# Mutating an antibody Fv against a Morchella autophagy-related protein

Our target is an autophagy-related protein from Morchella: MFKDDFNFAIRQEKYMAIMKKYPKCVPIVCESGSRGLHHMCRREFSVERTQTLAGVMWRIRRDAKVSETEALFVMVDGVVQPSSIEMGIIYDWAKDEDGWLYITYVKENTFGEEVKEVKEA

We start from this antibody Fv, numbered sequentially along each chain: VH: EVQLQQSGAELVRPGASVKLSCTTSGFSIEEFTIHWVKQRPEQGLEWIGRLWVLKDNIKYDPKFQGKATITVDTSSNTAYLHLSSLTSEDTAVYYCDGILFRTNGEYWGPGTSVTVSS VL: DIVMTQSPSSLTVTTGEKVTMTCKSSQSPGASSNLLGLLTWYQQKPGQSPKLLIYWGSTRYSGVPDRFTGSGSGTDFTLSISGVQAEDLAVYYCQNNFKGRLTFGAGTKLELK

The two are predicted to dock like this:
């Protein structure tokens, strides 16, 4: 995970670097919330503010090899976001203190079927 | 079918601690974001914090840092709110509010009454 | 810290009247000119848990009657109830989400004459 790999100061430096290169874009950290999903080749990127989440989801499906028949969910701050929302709107209310927008993707089968097992820790 | 169940009323002494529970049914708690909300008698709602279970990510309102600790046991589908160093200001009903990610459905528990009495 | 200011603190009305209450956020809009999508409205009847009415400023939650309407722009938001009914007696709370922190307003109490 990006926050596990880099401390706050380094994440801010990376944010400043990407914003210097793409000053009118939304800086995104996109990470898998599930085991078994293919990881994206690049988890850190920028998109235009007017880019819809649908376009980001298309990129996720391609790079993480999520088939068109599988439901894909994108969560921001613990809430699934509609595909029609513009990334600039999400960024303005959900950006992290380090400057990045963190999004998490899962597919419907991530948890499997609900299984209630009694296990002692 | 989908429900949040909360632990029973607590009567506690000042200075003690209490641990409140919130158990999900219907879906694994890993599919929920759990918020904790305080309501003092005849007062408004105060957000304590939230647990994004999937990411094990917790945020607190600054007013509750040091007072409240949110934890989860995913094997029992139960989230916990631990309140420490209780005072009369902590007398309230404490709600858990779960947001199920696959539907954006929102489910409130019935609340747990905590009374701090000397 | 963000403050959500609700007004009025209480309203007394007759059934069938239109009711309007407001919620104002102290946060600056920043680069966004519309914060409507950050706002949630809750209804709490006496002795009950809160219930979600409106999320994203204007989207009614499942099962919420269409007499409830959320609107607003900038930092100013409005909940309207067209044709108030007896079951609408409650306290109404607005709630903002900013950077993952939730803030409730103090509530507007709706009473019938």
């Amino acid at each position: 995970m990006f926050k596990d790999d880099f401390n706050f100061a380094i994440r801010q430096e990376k944010y400043m670097a990407i914003m210097k290169k793409y000053p009118k874009c939304v800086p995104i950290v996109c990470e898998s919330g599930s085991r078994g999903l293919h990881h994206m080749c690049r988890r850190e990127f920028s998109v235009e503010r007017t880019q819809t989440l649908a376009g980001v989801m298309w990129r996720i499906r391609r790079d993480a090899k999520v088939s068109e028949t599988e439901a894909l969910f994108v969560m921001v701050d613990g809430v699934v976001q509609p595909s029609s929302i513009e990334m600039g709107i999400i960024y303005d209310w959900a950006k992290d203190e380090d400057g990045w927008l963190y999004i998490t993707y899962v597919k419907e089968n991530t948890f499997g079927e609900e299984v209630k097992e009694v296990k002692e820790a | 079918e989908v429900q949040l169940q909360q632990s029973g009323a607590e009567l506690v002494r000042p200075g003690a601690s209490v641990k409140l529970s919130c158990t999900t049914s219907g879906f694994s708690i890993e599919e929920f974001t759990i918020h904790w909300v305080k309501q003092r008698p005849e007062q408004g709602l105060e957000w304590i914090g939230r647990l994004w279970v999937l990411k094990d990510n917790i945020k607190y309102d600054p007013k509750f840092q040091g007072k409240a600790t949110i934890t989860v046991d995913t094997s029992s589908n139960t989230a916990y709110l631990h309140l420490s160093s209780l005072t009369s200001e902590d007398t309230a009903v404490y709600y858990c509010d779960g947001i199920l990610f696959r539907t954006n459905g929102e489910y409130w528990g019935p609340g747990t009454s905590v009374t701090v009495s000397s | 810290d963000i403050v959500m200011t609700q007004s009025p603190s209480s309203l007394t009305v007759t059934t069938g009247e239109k009711v309007t209450m407001t919620c104002k956020s102290s946060q600056s809009p920043g680069a966004s000119s519309n914060l409507l999508g950050l706002l949630t409205w809750y209804q709490q009847k006496p002795g009950q848990s809160p219930k979600l009415l409106i999320y994203w400023g204007s989207t009614r939650y499942s099962g919420v009657p269409d007499r409830f309407t959320g609107s607003g722009s900038g930092t100013d938001f409005t909940l309207s109830i067209s044709g108030v009914q007896a079951e609408d007696l409650a306290v109404y709370y607005c709630q903002n989400n900013f950077k993952g922190r939730l803030t409730f307003g103090a509530g507007t109490k709706l009473e019938l004459k």

Every structure and every change in binding here is a computational prediction, with no measurement to confirm it.

## Trial 1: light-chain Phe98→Thr

For binding to the target, light-chain Phe98→Thr is predicted to be neutral. In the starting design, our first reference, this CDR-L3 phenylalanine only grazes the target's Asp92 and Trp93. Threonine makes no lasting contact, the pose shifts, and heavy-chain Arg50 gains a hydrogen bond to the backbone of target Asp77. The ring seems to contribute little in this setting, and we keep the reference.

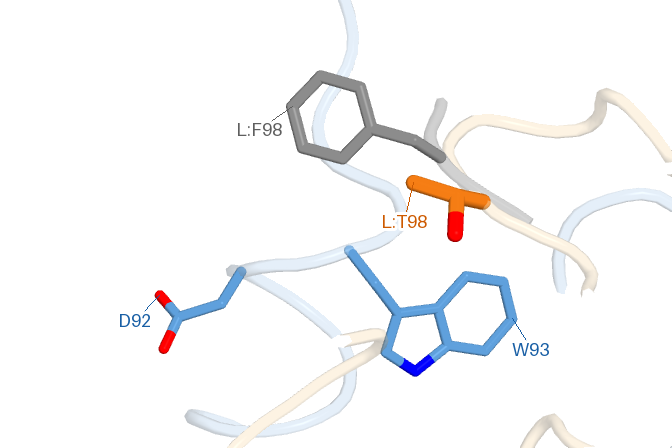
Light-chain Phe98→Thr, with the old side chain in gray, the new one in orange, and target Asp92 and Trp93 in blue. Throughout, dashed lines are the polar contacts of just the one model drawn; some don't hold up in repeat predictions, and the text doesn't count them.

## Trial 2: heavy-chain Leu100→Asn

With heavy-chain Leu100→Asn, predicted engagement of the target intensifies. Yet neither side chain at this CDR-H3 position makes steady contact with the target, so the contacts don't explain the gain. Perhaps a small polar residue changes how the loop presents its neighbor, heavy-chain Phe101, but that is conjecture. This variant becomes the reference.

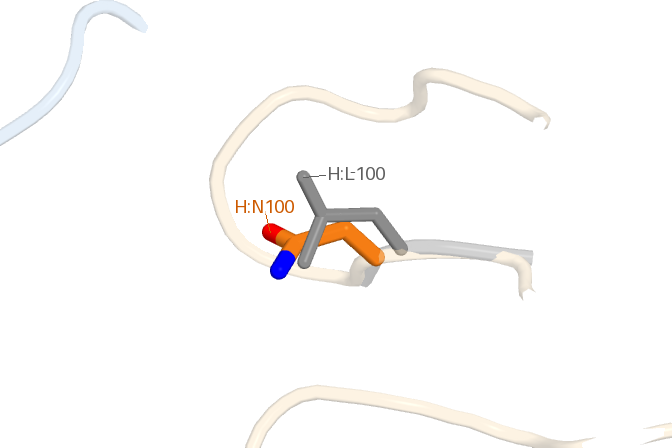
Heavy-chain Leu100→Asn, with no target residue near enough to be drawn.

## Trial 3: light-chain Gly37→Tyr

The computed affinity for light-chain Gly37→Tyr is improved. Glycine, in CDR-L1, has no side chain to offer the target. Tyrosine lies against the target's Pro82, Ile85 and Trp93 and forms a hydrogen bond with its Gln81.

An aromatic ring with a polar tip suits a hydrophobic patch that has a polar neighbor, which plausibly explains the gain. The pose shifts, and the backbone of light-chain Gly100 loses its hydrogen bond to target Asp77, apparently an affordable price. We carry the tyrosine forward.

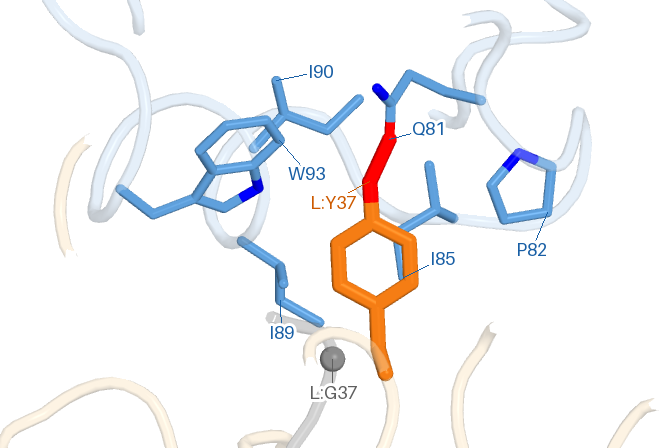
Light-chain Gly37→Tyr among target Gln81, Pro82, Ile85, Ile89, Ile90 and Trp93.

## Trial 4: heavy-chain Lys55→Leu and light-chain Ala31→Ser

Versus the reference, the variant with heavy-chain Lys55→Leu and light-chain Ala31→Ser is predicted to be about as good a binder. In CDR-H2, the lysine brushes the target's Met1, Glu31 and Thr104, whereas leucine settles against Thr104. In CDR-L1, serine just reaches target Asp92, where alanine has no stable contact.

Elsewhere, heavy-chain Leu54 meets target Val106, heavy-chain Asn104 meets target Val80, and light-chain Phe98 meets target Trp93. However, heavy-chain Arg50 loses its salt bridge to target Asp77. Gains and losses may cancel, and we leave this variant behind.

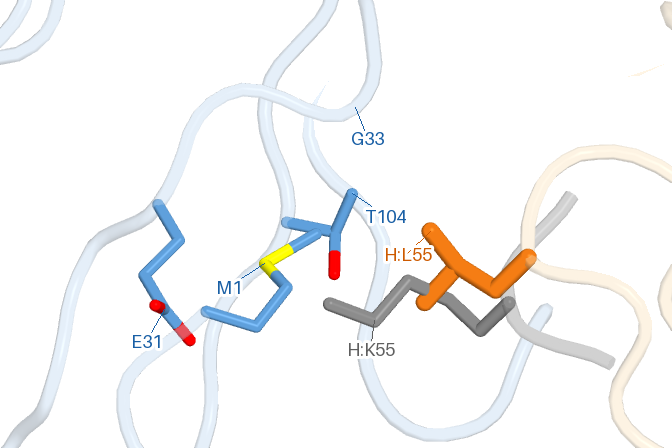
Heavy-chain Lys55→Leu beside target Met1, Glu31, Gly33 and Thr104.

## Trial 5: heavy-chain Phe101→Met

For modelled binding, heavy-chain Phe101→Met is highly detrimental. This CDR-H3 ring rests on Phe73, Met75 and Val106, hydrophobic residues on the target's strands. Methionine keeps target Met75 and finds Phe111, but lets go of Phe73 and Val106.

New contacts elsewhere, including hydrogen bonds from the light chain to target Asp77 and Asp92, don't make up the difference. Methionine is hydrophobic too, so the patch probably favors the breadth and rigidity of a ring. Phenylalanine stays.

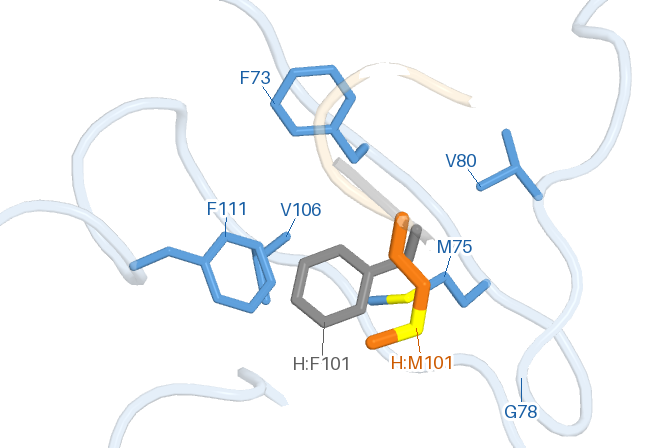
Heavy-chain Phe101→Met with target Phe73, Met75, Gly78, Val80, Val106 and Phe111.

## Trial 6: heavy-chain Trp52→Arg and light-chain Leu38→Ser

With heavy-chain Trp52→Arg and light-chain Leu38→Ser, computed engagement wanes sharply. In the reference, the CDR-H2 tryptophan covers the target's Met75, Asp77, Gly78 and Thr104, while the CDR-L1 leucine leans on its Trp93.

The variant can't be placed reliably on the target, so we have no new contacts to inspect. Trading hydrophobic side chains for a charged one and a small polar one probably removes useful packing, but we can't divide the blame between them. We keep neither mutation.

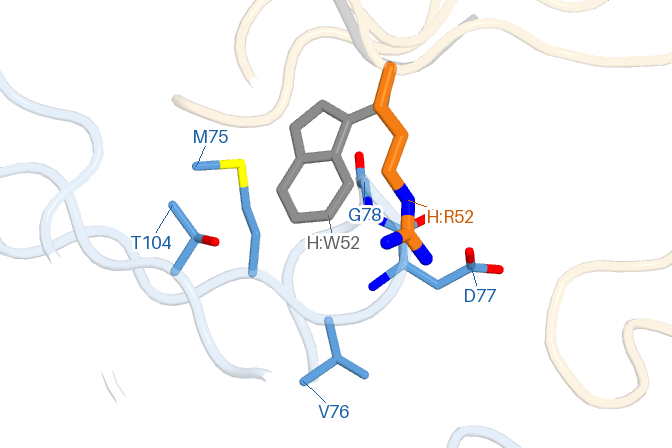
Heavy-chain Trp52→Arg, laid onto the reference pose, with target Met75, Val76, Asp77, Gly78 and Thr104.

## Trial 7: light-chain Ala31→Gln

The expected affinity for light-chain Ala31→Gln is essentially unaltered. Alanine has no steady partner, and the longer glutamine only skims the target's Arg49 and Asp92. Nearby, light-chain Tyr37 trades target Pro82 for Ile89, and light-chain Ser32 loses its packing against target Asp92. Such a light touch at the rim probably adds little, and the reference stands.

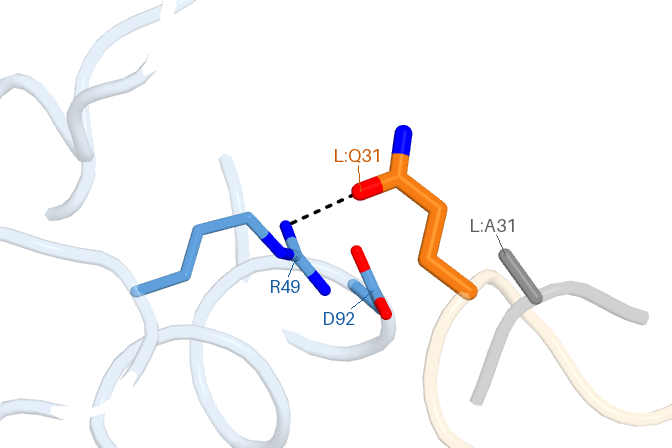
Light-chain Ala31→Gln near target Arg49 and Asp92.

## Trial 8: light-chain Leu38→Met and Trp56→Phe

Compared with the reference, the variant with light-chain Leu38→Met and Trp56→Phe is modelled as a roughly equal binder. Methionine sits against target Trp93, as leucine does. In CDR-L2, the smaller ring keeps target Pro82 but gives up Gln81. Meanwhile, light-chain Tyr37 again exchanges target Pro82 for Ile89, and light-chain Phe98 picks up target Trp93.

Both mutations preserve hydrophobic character, which may be why the pair is tolerated. Neither is carried forward.

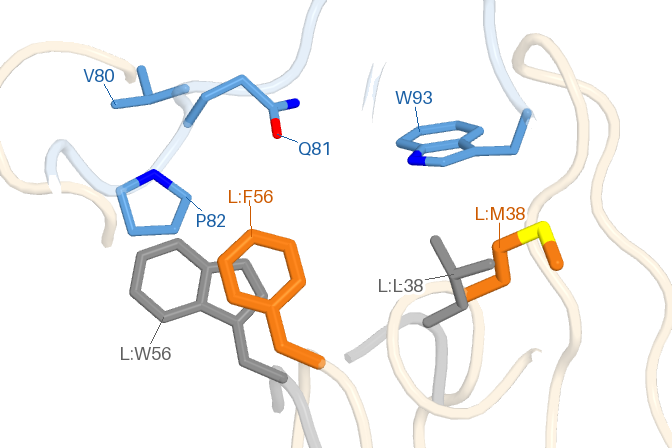
Light-chain Leu38→Met and Trp56→Phe with target Val80, Gln81, Pro82 and Trp93.

## Trial 9: heavy-chain Arg102→His

For binding to the target, heavy-chain Arg102→His is predicted to be strongly detrimental. This CDR-H3 arginine lies against target Phe73, while the shorter histidine scarcely reaches Phe73 or Glu108. Next door, heavy-chain Phe101 also loses its hold on target Phe73.

Light-chain Tyr37 gains contact with target Ile89 and a hydrogen bond to Trp93, but the loosening around target Phe73 appears to matter more. We keep the arginine.

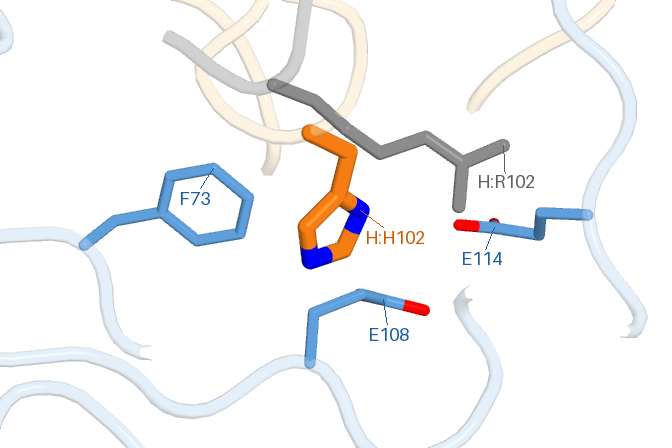
Heavy-chain Arg102→His with target Phe73, Glu108 and Glu114.

## Trial 10: heavy-chain Glu106→Asp

With heavy-chain Glu106→Asp, modelled engagement persists about unchanged. The mutation shortens a CDR-H3 side chain while preserving its charge, and neither version holds on to the target. Over on the light chain, Ser32 gains a hydrogen bond to target Arg49 and loses its packing against Asp92. That all fits a conservative change outside the contact surface, and the reference remains.

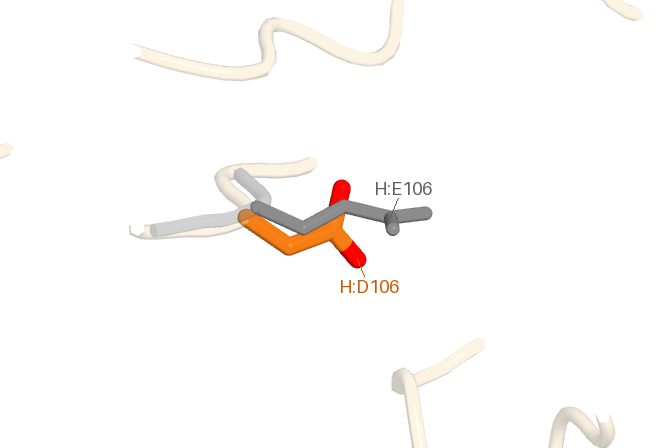
Heavy-chain Glu106→Asp, with no target residue close enough to show.

## Trial 11: heavy-chain Phe101→Val

The predicted affinity for heavy-chain Phe101→Val is severely compromised. Like methionine, valine touches the target's Met75 and Phe111 and loses Phe73 and Val106. So a flexible side chain and a short, branched one give up the same contacts. This strengthens our inference that the patch needs the shape of the ring as well as its hydrophobicity. We again retain phenylalanine.

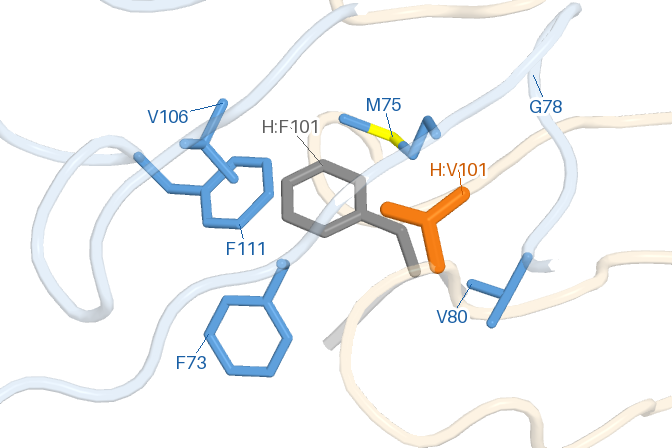
Heavy-chain Phe101→Val with target Phe73, Met75, Gly78, Val80, Val106 and Phe111.

## Trial 12: heavy-chain Arg102→Tyr

Versus the reference, the heavy-chain Arg102→Tyr variant is expected to be much the weaker binder. You might not guess that from its contacts. Tyrosine keeps the arginine's partner, target Phe73, and adds Glu108, Thr110 and Phe111. It also forms hydrogen bonds with the target's backbone at Lys107 and Thr110, and with the Thr110 side chain.

But heavy-chain Phe101 loses target Phe73, just as it does with histidine next door, and light-chain Tyr37 loses target Pro82. The shared loss suggests that arginine helps its neighbor stay seated, and that extra contacts are a poor substitute. The reference stands.

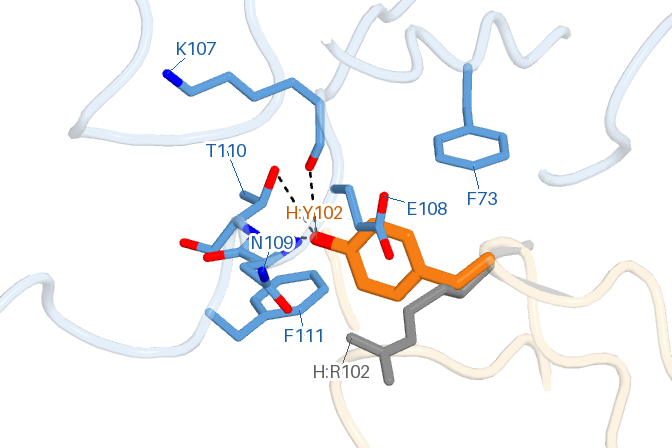
Heavy-chain Arg102→Tyr with target Phe73 and the stretch from Lys107 to Phe111.

## Trial 13: heavy-chain Glu31→Ser and Lys55→Leu

For computed binding, the combination of heavy-chain Glu31→Ser and Lys55→Leu is beneficial. In CDR-H1, neither glutamate nor serine has a steady target partner. In CDR-H2, leucine replaces the lysine's glancing contacts with packing against target Met1, a natural hydrophobic match.

The pose shifts, and the contacts with target Val106, Val80 and Trp93 that we saw in trial 4 return. This time heavy-chain Arg50 keeps its salt bridge to target Asp77, which may account for the difference. Neither mutation is tested alone, so the credit belongs to the pair, and both enter the reference.

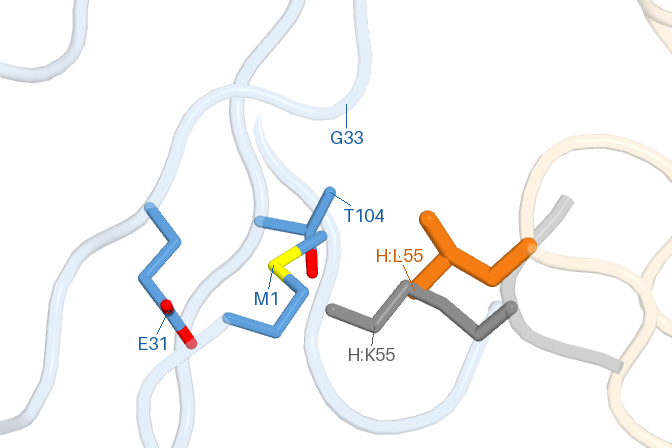
Heavy-chain Lys55→Leu with target Met1, Glu31, Gly33 and Thr104.

## Trial 14: light-chain Ala31→Gln

With light-chain Ala31→Gln on this new reference, predicted engagement stays about the same. Alanine now grazes target Asp92, and glutamine only brushes Asp92 and Arg49. A salt bridge appears between heavy-chain Glu30 and target Arg35, without evident benefit. As in trial 7, the position looks peripheral, and we keep alanine.

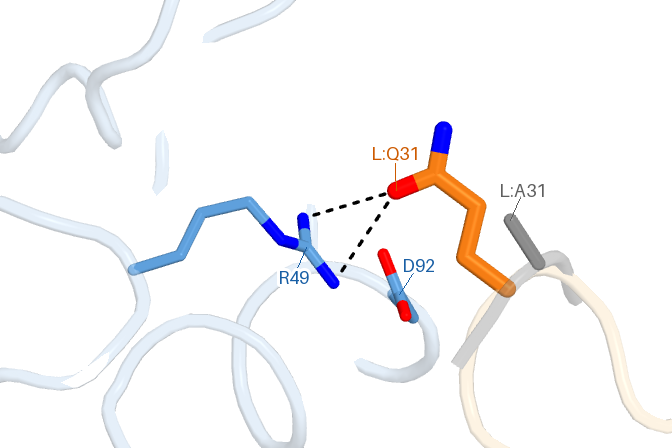
Light-chain Ala31→Gln alongside target Arg49 and Asp92.

## The design with heavy-chain Glu31→Ser, Lys55→Leu and Leu100→Asn, and light-chain Gly37→Tyr

The best design overall comes from trial 13, and it is predicted to bind far better than the starting Fv.

Here is its sequence: VH: EVQLQQSGAELVRPGASVKLSCTTSGFSIESFTIHWVKQRPEQGLEWIGRLWVLLDNIKYDPKFQGKATITVDTSSNTAYLHLSSLTSEDTAVYYCDGINFRTNGEYWGPGTSVTVSS VL: DIVMTQSPSSLTVTTGEKVTMTCKSSQSPGASSNLLYLLTWYQQKPGQSPKLLIYWGSTRYSGVPDRFTGSGSGTDFTLSISGVQAEDLAVYYCQNNFKGRLTFGAGTKLELK

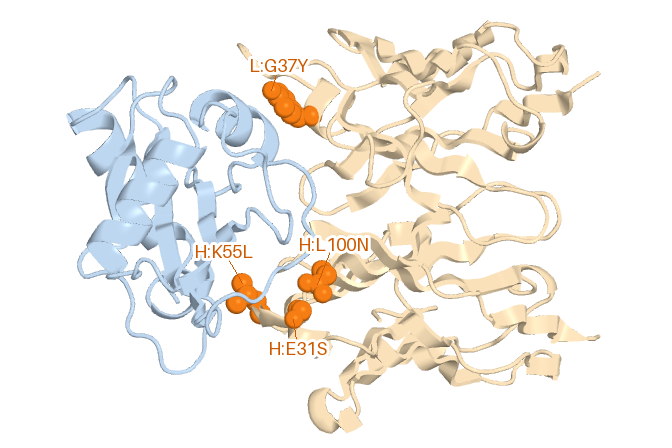
The whole final complex, with the target in pale blue, the binder in pale orange, and the side chains that differ from the start as orange spheres.

So what does this target want? The predictions favor an aromatic ring at heavy-chain 101, spread over target Phe73, Met75 and Val106. Beside it they favor heavy-chain Arg102, which touches target Phe73 and, in the final design, forms a salt bridge with Glu108. Heavy-chain Trp52 covers the adjoining surface, while the positive charges of heavy-chain Arg50 and Lys59 pair with target Asp77.

On the light chain, they favor tyrosine at 37, against target Pro82 and Ile85. Light-chain 38 and 56 tolerate a joint change that leaves the former hydrophobic and the latter aromatic. The predictions also favor heavy-chain Asn100, for reasons the contacts don't reveal, and heavy-chain Ser31 together with Leu55.

They offer little reward for changing light-chain 31 or shortening heavy-chain Glu106. They argue against aliphatic replacements for heavy-chain Phe101, and against making heavy-chain 52 and light-chain 38 polar together. Most consistently, they disfavor mutations that take heavy-chain position 101 off target Phe73, even when new contacts appear in exchange.